The target was coenzyme PQQ synthesis protein D (PqqD) from Actinomycetes, or possibly one domain of it. Its binding site combined an exposed strand edge, the neighbouring sheet face and a groove flanked by helices.

Target sequence: METFLRSELELAVTEYGAVLLDLRDGQYWQLSRTAARVVQALRDGRGRDGAVADLTSHFDVAVERARQDVDTLLDELRSAGLAVR

Starting 92-residue minibinder: MSEIEASKNGFYSIIRGRMPPDVVELLKKILKEGEEEKIRSLEELAASGLLPEPVAIKIFASALENAPDLTPEQRERLERLIREAEEKERRR

Here is the predicted structure of the unmutated complex.
Amino acid sequence: METFLRSELELAVTEYGAVLLDLRDGQYWQLSRTAARVVQALRDGRGRDGAVADLTSHFDVAVERARQDVDTLLDELRSAGLAVR
Amino acid sequence: MSEIEASKNGFYSIIRGRMPPDVVELLKKILKEGEEEKIRSLEELAASGLLPEPVAIKIFASALENAPDLTPEQRERLERLIREAEEKERRR
Repeated sequence: METFLRSELELAVTEYGAVLLDLRDGQYWQLSRTAARVVQALRDGRGRDGAVADLTSHFDVAVERARQDVDTLLDELRSAGLAVR
Repeated sequence: MSEIEASKNGFYSIIRGRMPPDVVELLKKILKEGEEEKIRSLEELAASGLLPEPVAIKIFASALENAPDLTPEQRERLERLIREAEEKERRR
């Protein structure tokens, strides 16, 4: 099943990455540029495969490496409570 | 120009923070205001230094994206707020 970002988070993308903001308790997360692309793919409903596609199209690395990086990041997002599933 | 730099595992980072509750409540009120009043309030909040730069960038960018009918002057004010917050973020 597709991994989804928590729907109540506000997301802003900058030239340095992104920020996720939870206005209910004021918590926020600063994301590097690569994390930002993954988060954007999840927000857009493009899931893991969309995130992999974004990474491979921006720095032309092997798709297997991109898959590993995305899977690791998804696990971190889940552990931080930012992603469902 | 920006290509994402490729690296091995650990290519990403996530840094957590938290705003004080009174700043959160102020933001909630500001975000409900009309466009000119909201921009004026955001300028005042930025000048006060209460808003963490990562949050500031998000709020200002969202205000710019969600308001299709801004005047050129209002757009410039929001763009300036974003630039100033980005500069402060870099110096940290």

All structures and binding effects described here were computed, not measured. Each round made replacements in the parent, the best binder up to that point.

## Round 1

Predicted affinity for the I4M/K28Y variant went down. Binder Ile4 had made no lasting contact, while Lys28 had rested against target Leu23. The variant could not be placed reliably on the target, leaving the cause unclear.

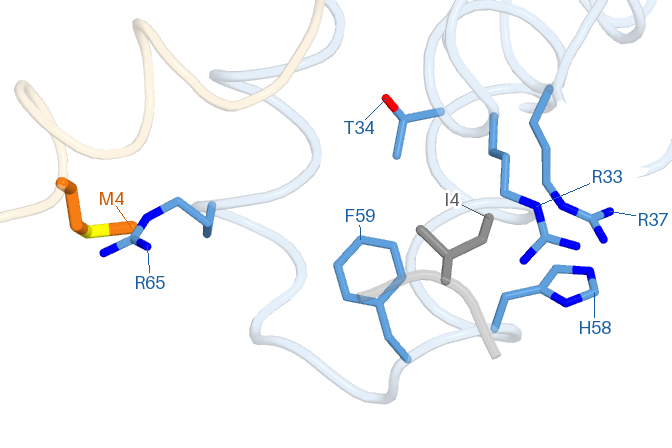
I4M near target Thr34, Phe59 and Arg65, with the variant overlaid on the earlier pose (old side chain gray, new orange, target residues blue). Dashes in these pictures mark polar contacts in a single prediction; only those that persist from model to model count as bonds in the text.

## Round 2

I14H with I15T greatly weakened predicted binding. Binder Ile14 had nestled among target Trp29, Leu31 and Leu73, and Ile15 had formed a backbone hydrogen bond with target Gln30. No dependable pose emerged. Polar histidine probably suited that hydrophobic patch poorly, though I15T may have contributed.

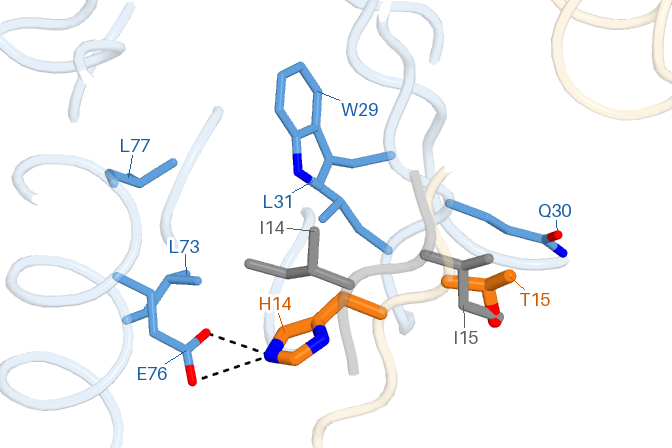
I14H and I15T with target Trp29, Gln30, Leu31 and Leu73.

## Round 3

Y12F with K38R made the binder inferior to the parent in predicted binding. Binder Tyr12 had touched target Ala35, Thr72 and Leu73, whereas Lys38 had no steady partner. The variant's placement was uncertain, and neither replacement could be blamed individually.

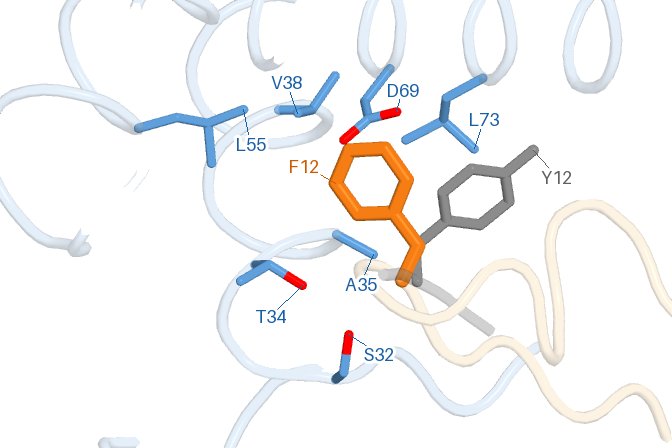
Y12F with target Thr34, Ala35, Val38 and Leu73.

## Round 4

Computationally, the binder carrying R18N and M19K bound far less well than the parent. Binder Arg18 had hydrogen-bonded to the backbone of target Asp25 and lain along Gln27. Binder Met19 had paired backbones with target Gly26 and touched Tyr28. No trustworthy pose remained, perhaps because asparagine lacked arginine's reach or lysine brought charge against an aromatic surface.

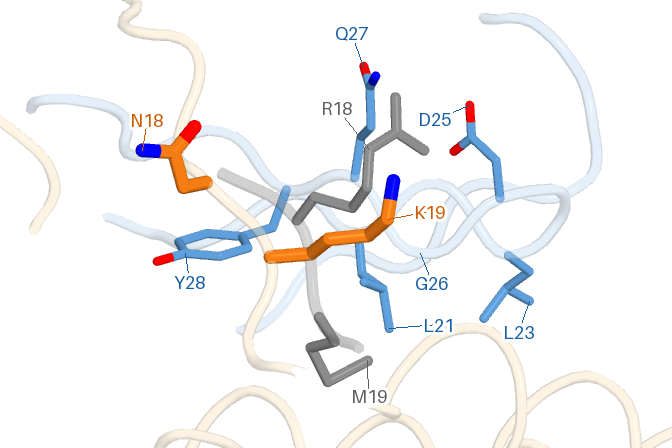
R18N and M19K with target Asp25, Gly26, Gln27 and Tyr28.

## Round 5

Predicted affinity for the I57Y/K58R variant stayed about the same, and the parent was retained. Binder Tyr57 leaned on target Thr14, which isoleucine had only grazed. Binder Arg58 kept lysine's salt bridge to target Glu10 and hydrogen-bonded to the Leu11 backbone, but lost Val19. Gains and losses may have cancelled.

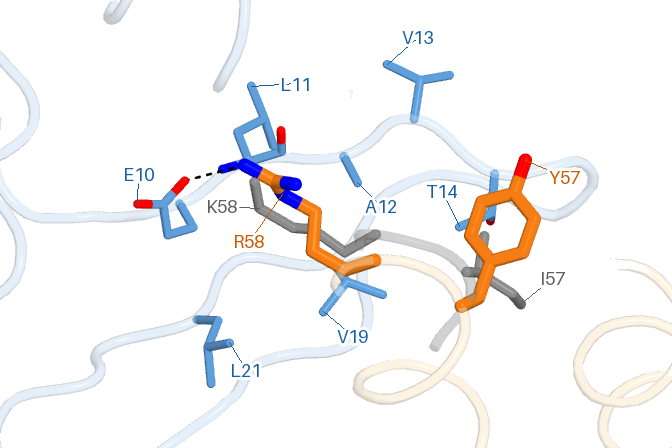
I57Y and K58R with target Glu10, Leu11, Thr14 and Val19.

## Round 6

K58I with A61G strengthened predicted binding, and both were carried forward. Binder Ile58 gave up the salt bridge but still touched target Glu10, Ala12 and Val19, and now reached Leu21. This sheet face seemingly valued hydrophobic cover over charge pairing. Binder position 61 made no steady contact either way, although its contribution was not separated. Elsewhere, binder Tyr12 gained a hydrogen bond to target Glu76.

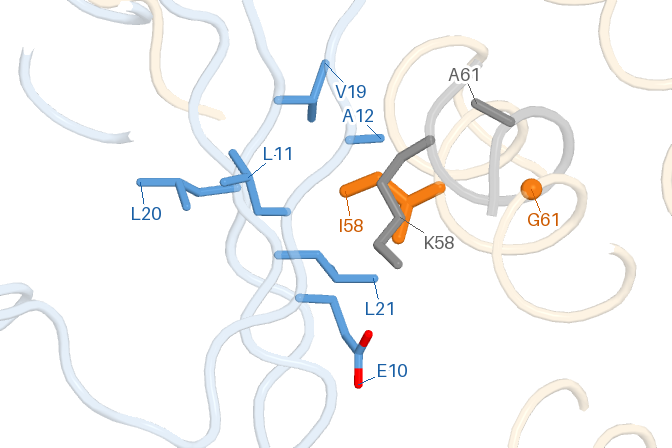
K58I and A61G with target Glu10, Ala12, Val19 and Leu21.

## Round 7

I14H with I59L left the binder far behind the parent in modelled binding. Binder His14 kept target Trp29 but lost Leu31 and Leu73, while Leu59 lost isoleucine's contact with target Leu21. The pose shifted, and binder Ser13 lost its hydrogen bonds to target Ser32. As in round 2, histidine looked ill-suited to the hydrophobic patch, though again it was not tested alone.

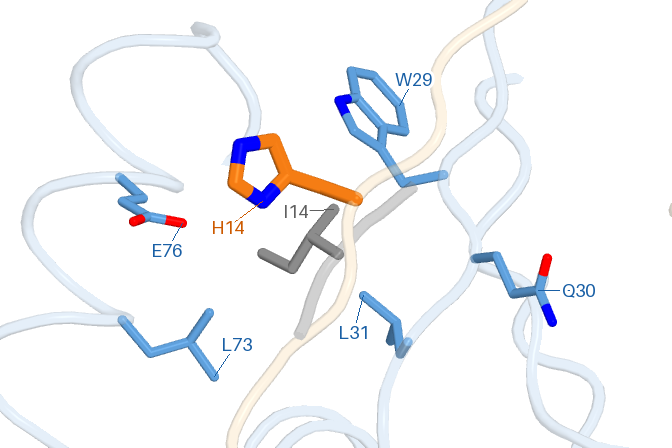
I14H with target Trp29, Leu31 and Leu73.

## Round 8

In the calculations, the binder carrying S13Q and V55F bound much less favorably than the parent. Binder Gln13 preserved the hydrogen bonds to target Ser32, and Phe55, like valine, touched target Leu21 and Tyr28. However, binder Pro52 lost target Tyr28, Pro54 lost target Val19, and Arg90 lost its salt bridge to target Glu15. The bulkier ring may have wedged the binder's third helix away from the sheet.

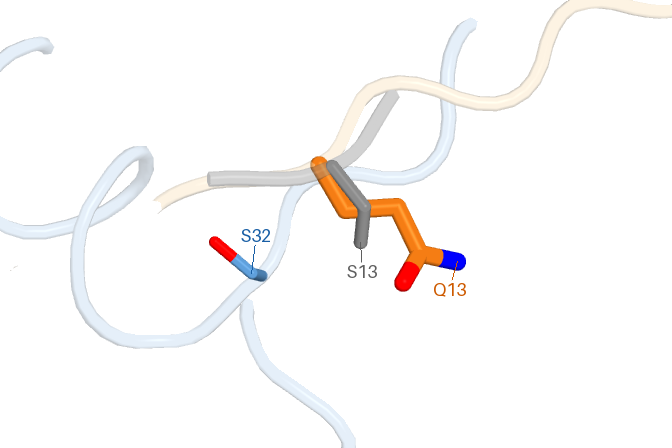
S13Q with target Ser32.

## Round 9

Predicted affinity for the F11K variant fell. Binder Lys11 retained the backbone hydrogen bond to target Thr34 but lost the ring's packing against Thr34, Leu55 and Asp69. Binder Tyr12 also lost its bond to target Glu76. This lone replacement suggested that the spot needed nonpolar bulk, even with an acidic residue nearby.

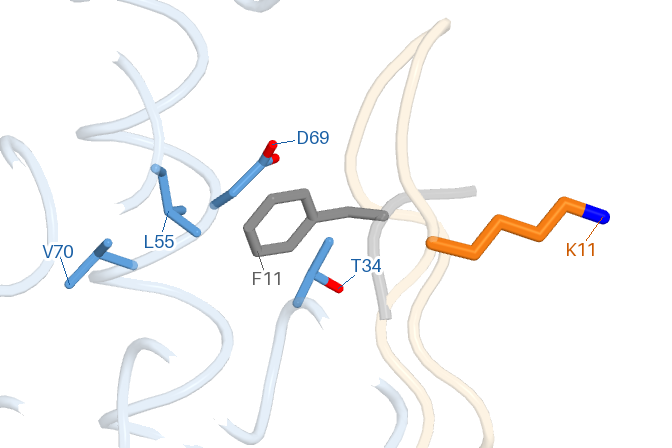
F11K with target Thr34, Leu55 and Asp69.

## Round 10

S7F sharply weakened predicted binding. Binder Ser7 had hydrogen-bonded to target Glu76, whereas phenylalanine lay against target Thr34 and Val61. Binder Arg90 also lost its salt bridge to target Glu15. The new hydrophobic contacts apparently could not repay the lost polar ones.

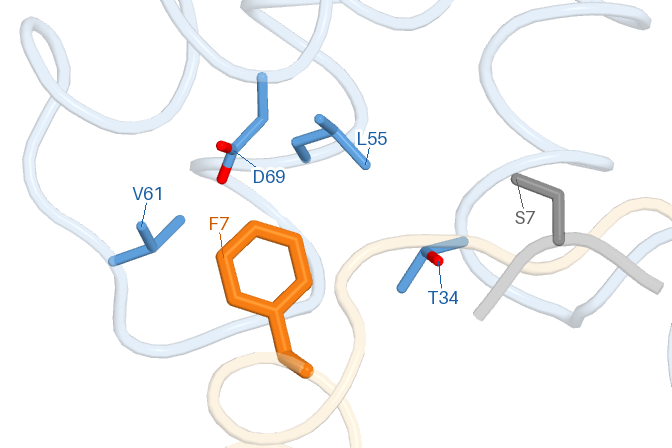
S7F with target Thr34 and Val61, the old binder overlaid on the new pose.

## Round 11

Y12F made the binder superior to the parent in predicted binding and was kept. Binder Tyr12 had touched target Ala35 and Leu73, with a hydrogen bond to Glu76. In a shifted pose, Phe12 gave up Glu76 but added Thr34, Val38, Leu55, Asp69 and Val70. Removing the hydroxyl probably let the ring sink between the target's helices. The loss in round 3 may therefore have reflected K38R or the different parent.

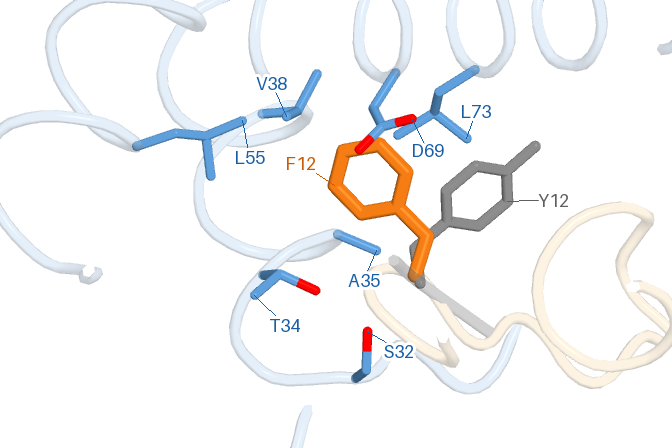
Y12F with target Ala35, Val38, Leu55 and Leu73.

## Round 12

Computationally, the binder carrying I57V and I82V bound less well than the parent. Both binder isoleucines had rested against target Tyr16. Val57 touched target Thr14 instead, and Val82 had no steady contact. Shortening both side chains probably left the tyrosine ring less covered.

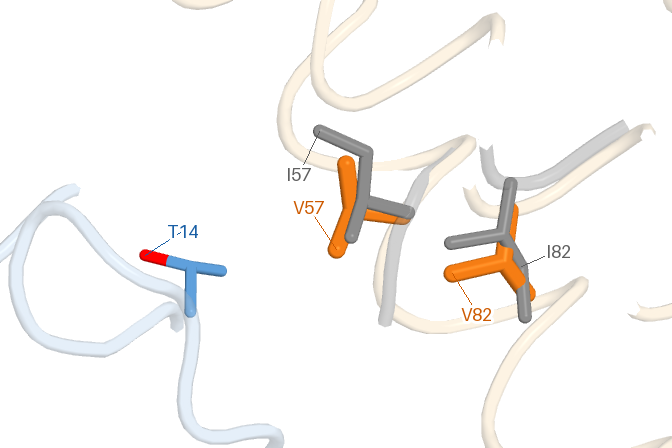
I57V and I82V with target Thr14, the old binder overlaid on the new pose.

## Round 13

Predicted affinity for the S13E/M19Q variant dropped. Binder Glu13 kept the hydrogen bonds to target Ser32. Binder Gln19 kept its backbone bond to target Gly26 and its contact with Tyr28, but no longer lay snugly against Gly26. The pose shifted, parting binder Ile57 from target Tyr16 and binder Ile58 from target Gly17 and Ala18. The modest local changes did not explain that shift.

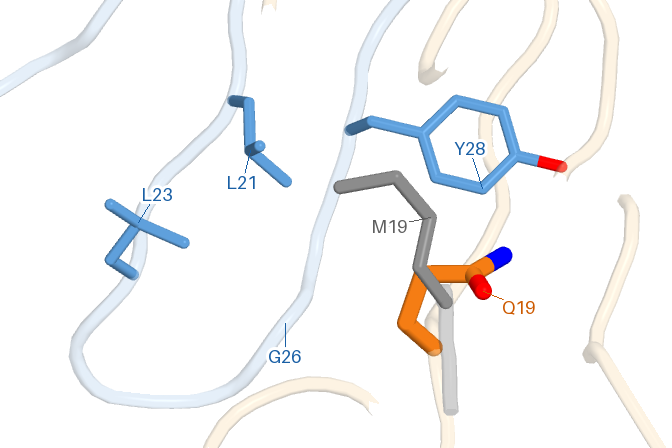
M19Q with target Leu21, Gly26 and Tyr28.

## Round 14

F12Y with L64N severely weakened predicted binding, and no reliable pose was found. Binder Phe12 had filled the target's helical groove, while Leu64 had only brushed target Tyr16. Restoring the hydroxyl presumably reversed round 11's gain. Since earlier parents had tolerated tyrosine, polar Asn64 may also have unsettled the binder's helix.

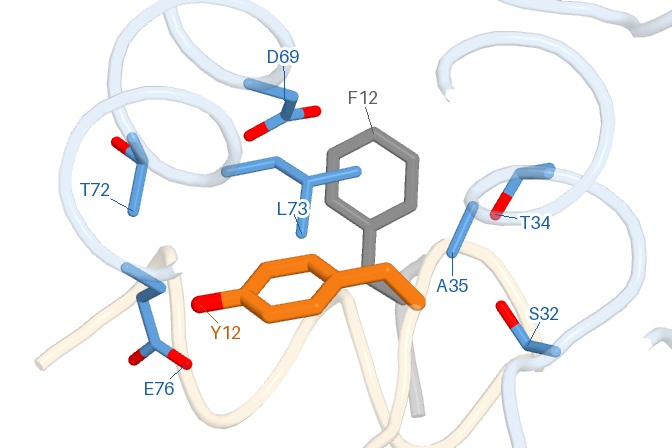
F12Y with target Thr34, Ala35, Leu73 and Glu76.

## Round 15

M19L with I58Q put the binder below the parent in modelled binding. Binder Leu19 reproduced methionine's contacts with target Gly26 and Tyr28. Binder Gln58 kept target Val19 but traded Gly17 and Ala18 for Ala12 and Leu21. A polar amide on this largely nonpolar patch was the likelier cost, though it was not isolated.

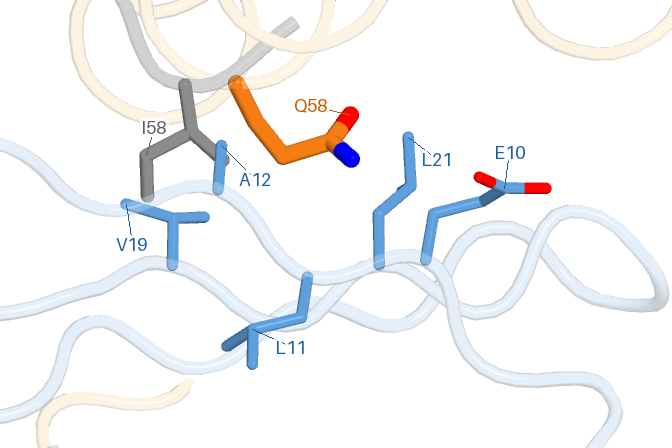
I58Q with target Ala12, Val19 and Leu21, the old binder overlaid on the new pose.

## Round 16

In the calculations, the binder carrying G10D and P54S bound more favorably than the parent, and both replacements were adopted. Binder Ser54 hydrogen-bonded to target Gln30, which proline had scarcely reached. Binder position 10 had no steady contact before or after. Elsewhere, binder Met19 gained target Leu21, while Phe11 and Phe12 lost target Leu55. The new hydrogen bond was a plausible cause, but Asp10 may have helped indirectly.

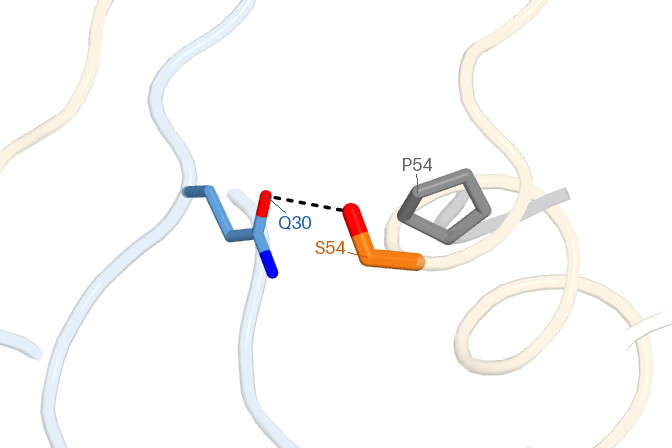
P54S with target Gln30.

## Round 17

Predicted affinity for the E35N/N66Y variant was essentially unchanged, so the parent stayed. Binder position 35 remained without a steady contact. Binder Tyr66 hydrogen-bonded to the backbone of target Val13, where asparagine had no partner, but this peripheral bond apparently added little.

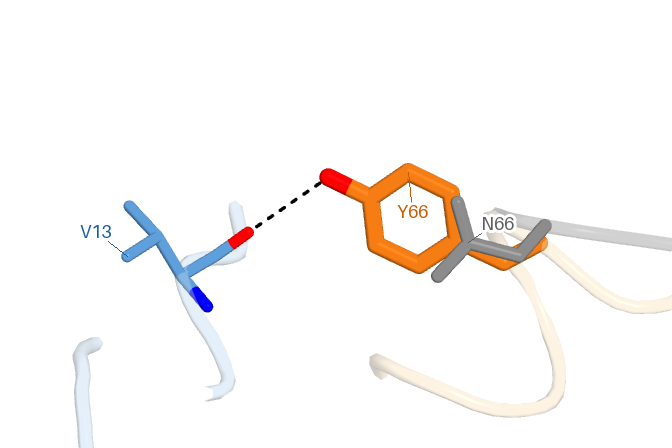
N66Y with target Val13.

## The final design

The best design came from round 16 and carried G10D, Y12F, P54S, K58I and A61G. It had a confidently modelled interface and was predicted to bind far better than the starting binder.

Final sequence: MSEIEASKNDFFSIIRGRMPPDVVELLKKILKEGEEEKIRSLEELAASGLLPESVAIIIFGSALENAPDLTPEQRERLERLIREAEEKERRR

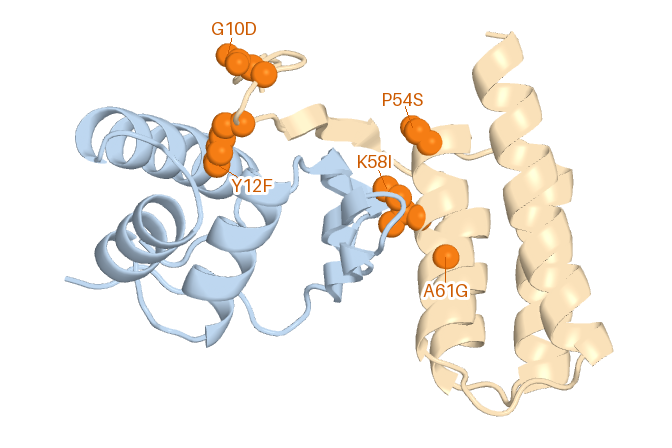
The whole final complex, with the target pale blue, the binder pale orange and side chains differing from the start as orange spheres.

The predictions favored a binder whose residues 13 to 19 paired backbones with target Ser32, Gln30, Tyr28 and Gly26, anchored by hydrophobic side chains. Binder Phe11 covered target Thr34, Phe59 and Val61, Phe12 entered the groove at target Ala35, Val38 and Leu73, and Ile14 met target Trp29, Leu31 and Leu73.

Across the sheet, the favored binder had Met19 and a compact Val55 against target Tyr28, Ile58 over target Val19, and Ile57 and Ile82 around target Tyr16. A small hydrogen-bonding residue at binder position 54 appeared to suit target Gln30.

The clearest things to avoid, each tested alone, were lysine at binder position 11, phenylalanine at 7 and tyrosine in place of phenylalanine at 12. Paired replacements argued more tentatively against histidine at 14, glutamine at 58, extra bulk at 55, shorter side chains at 57 and 82, and replacing Ser13, Arg18 or Met19.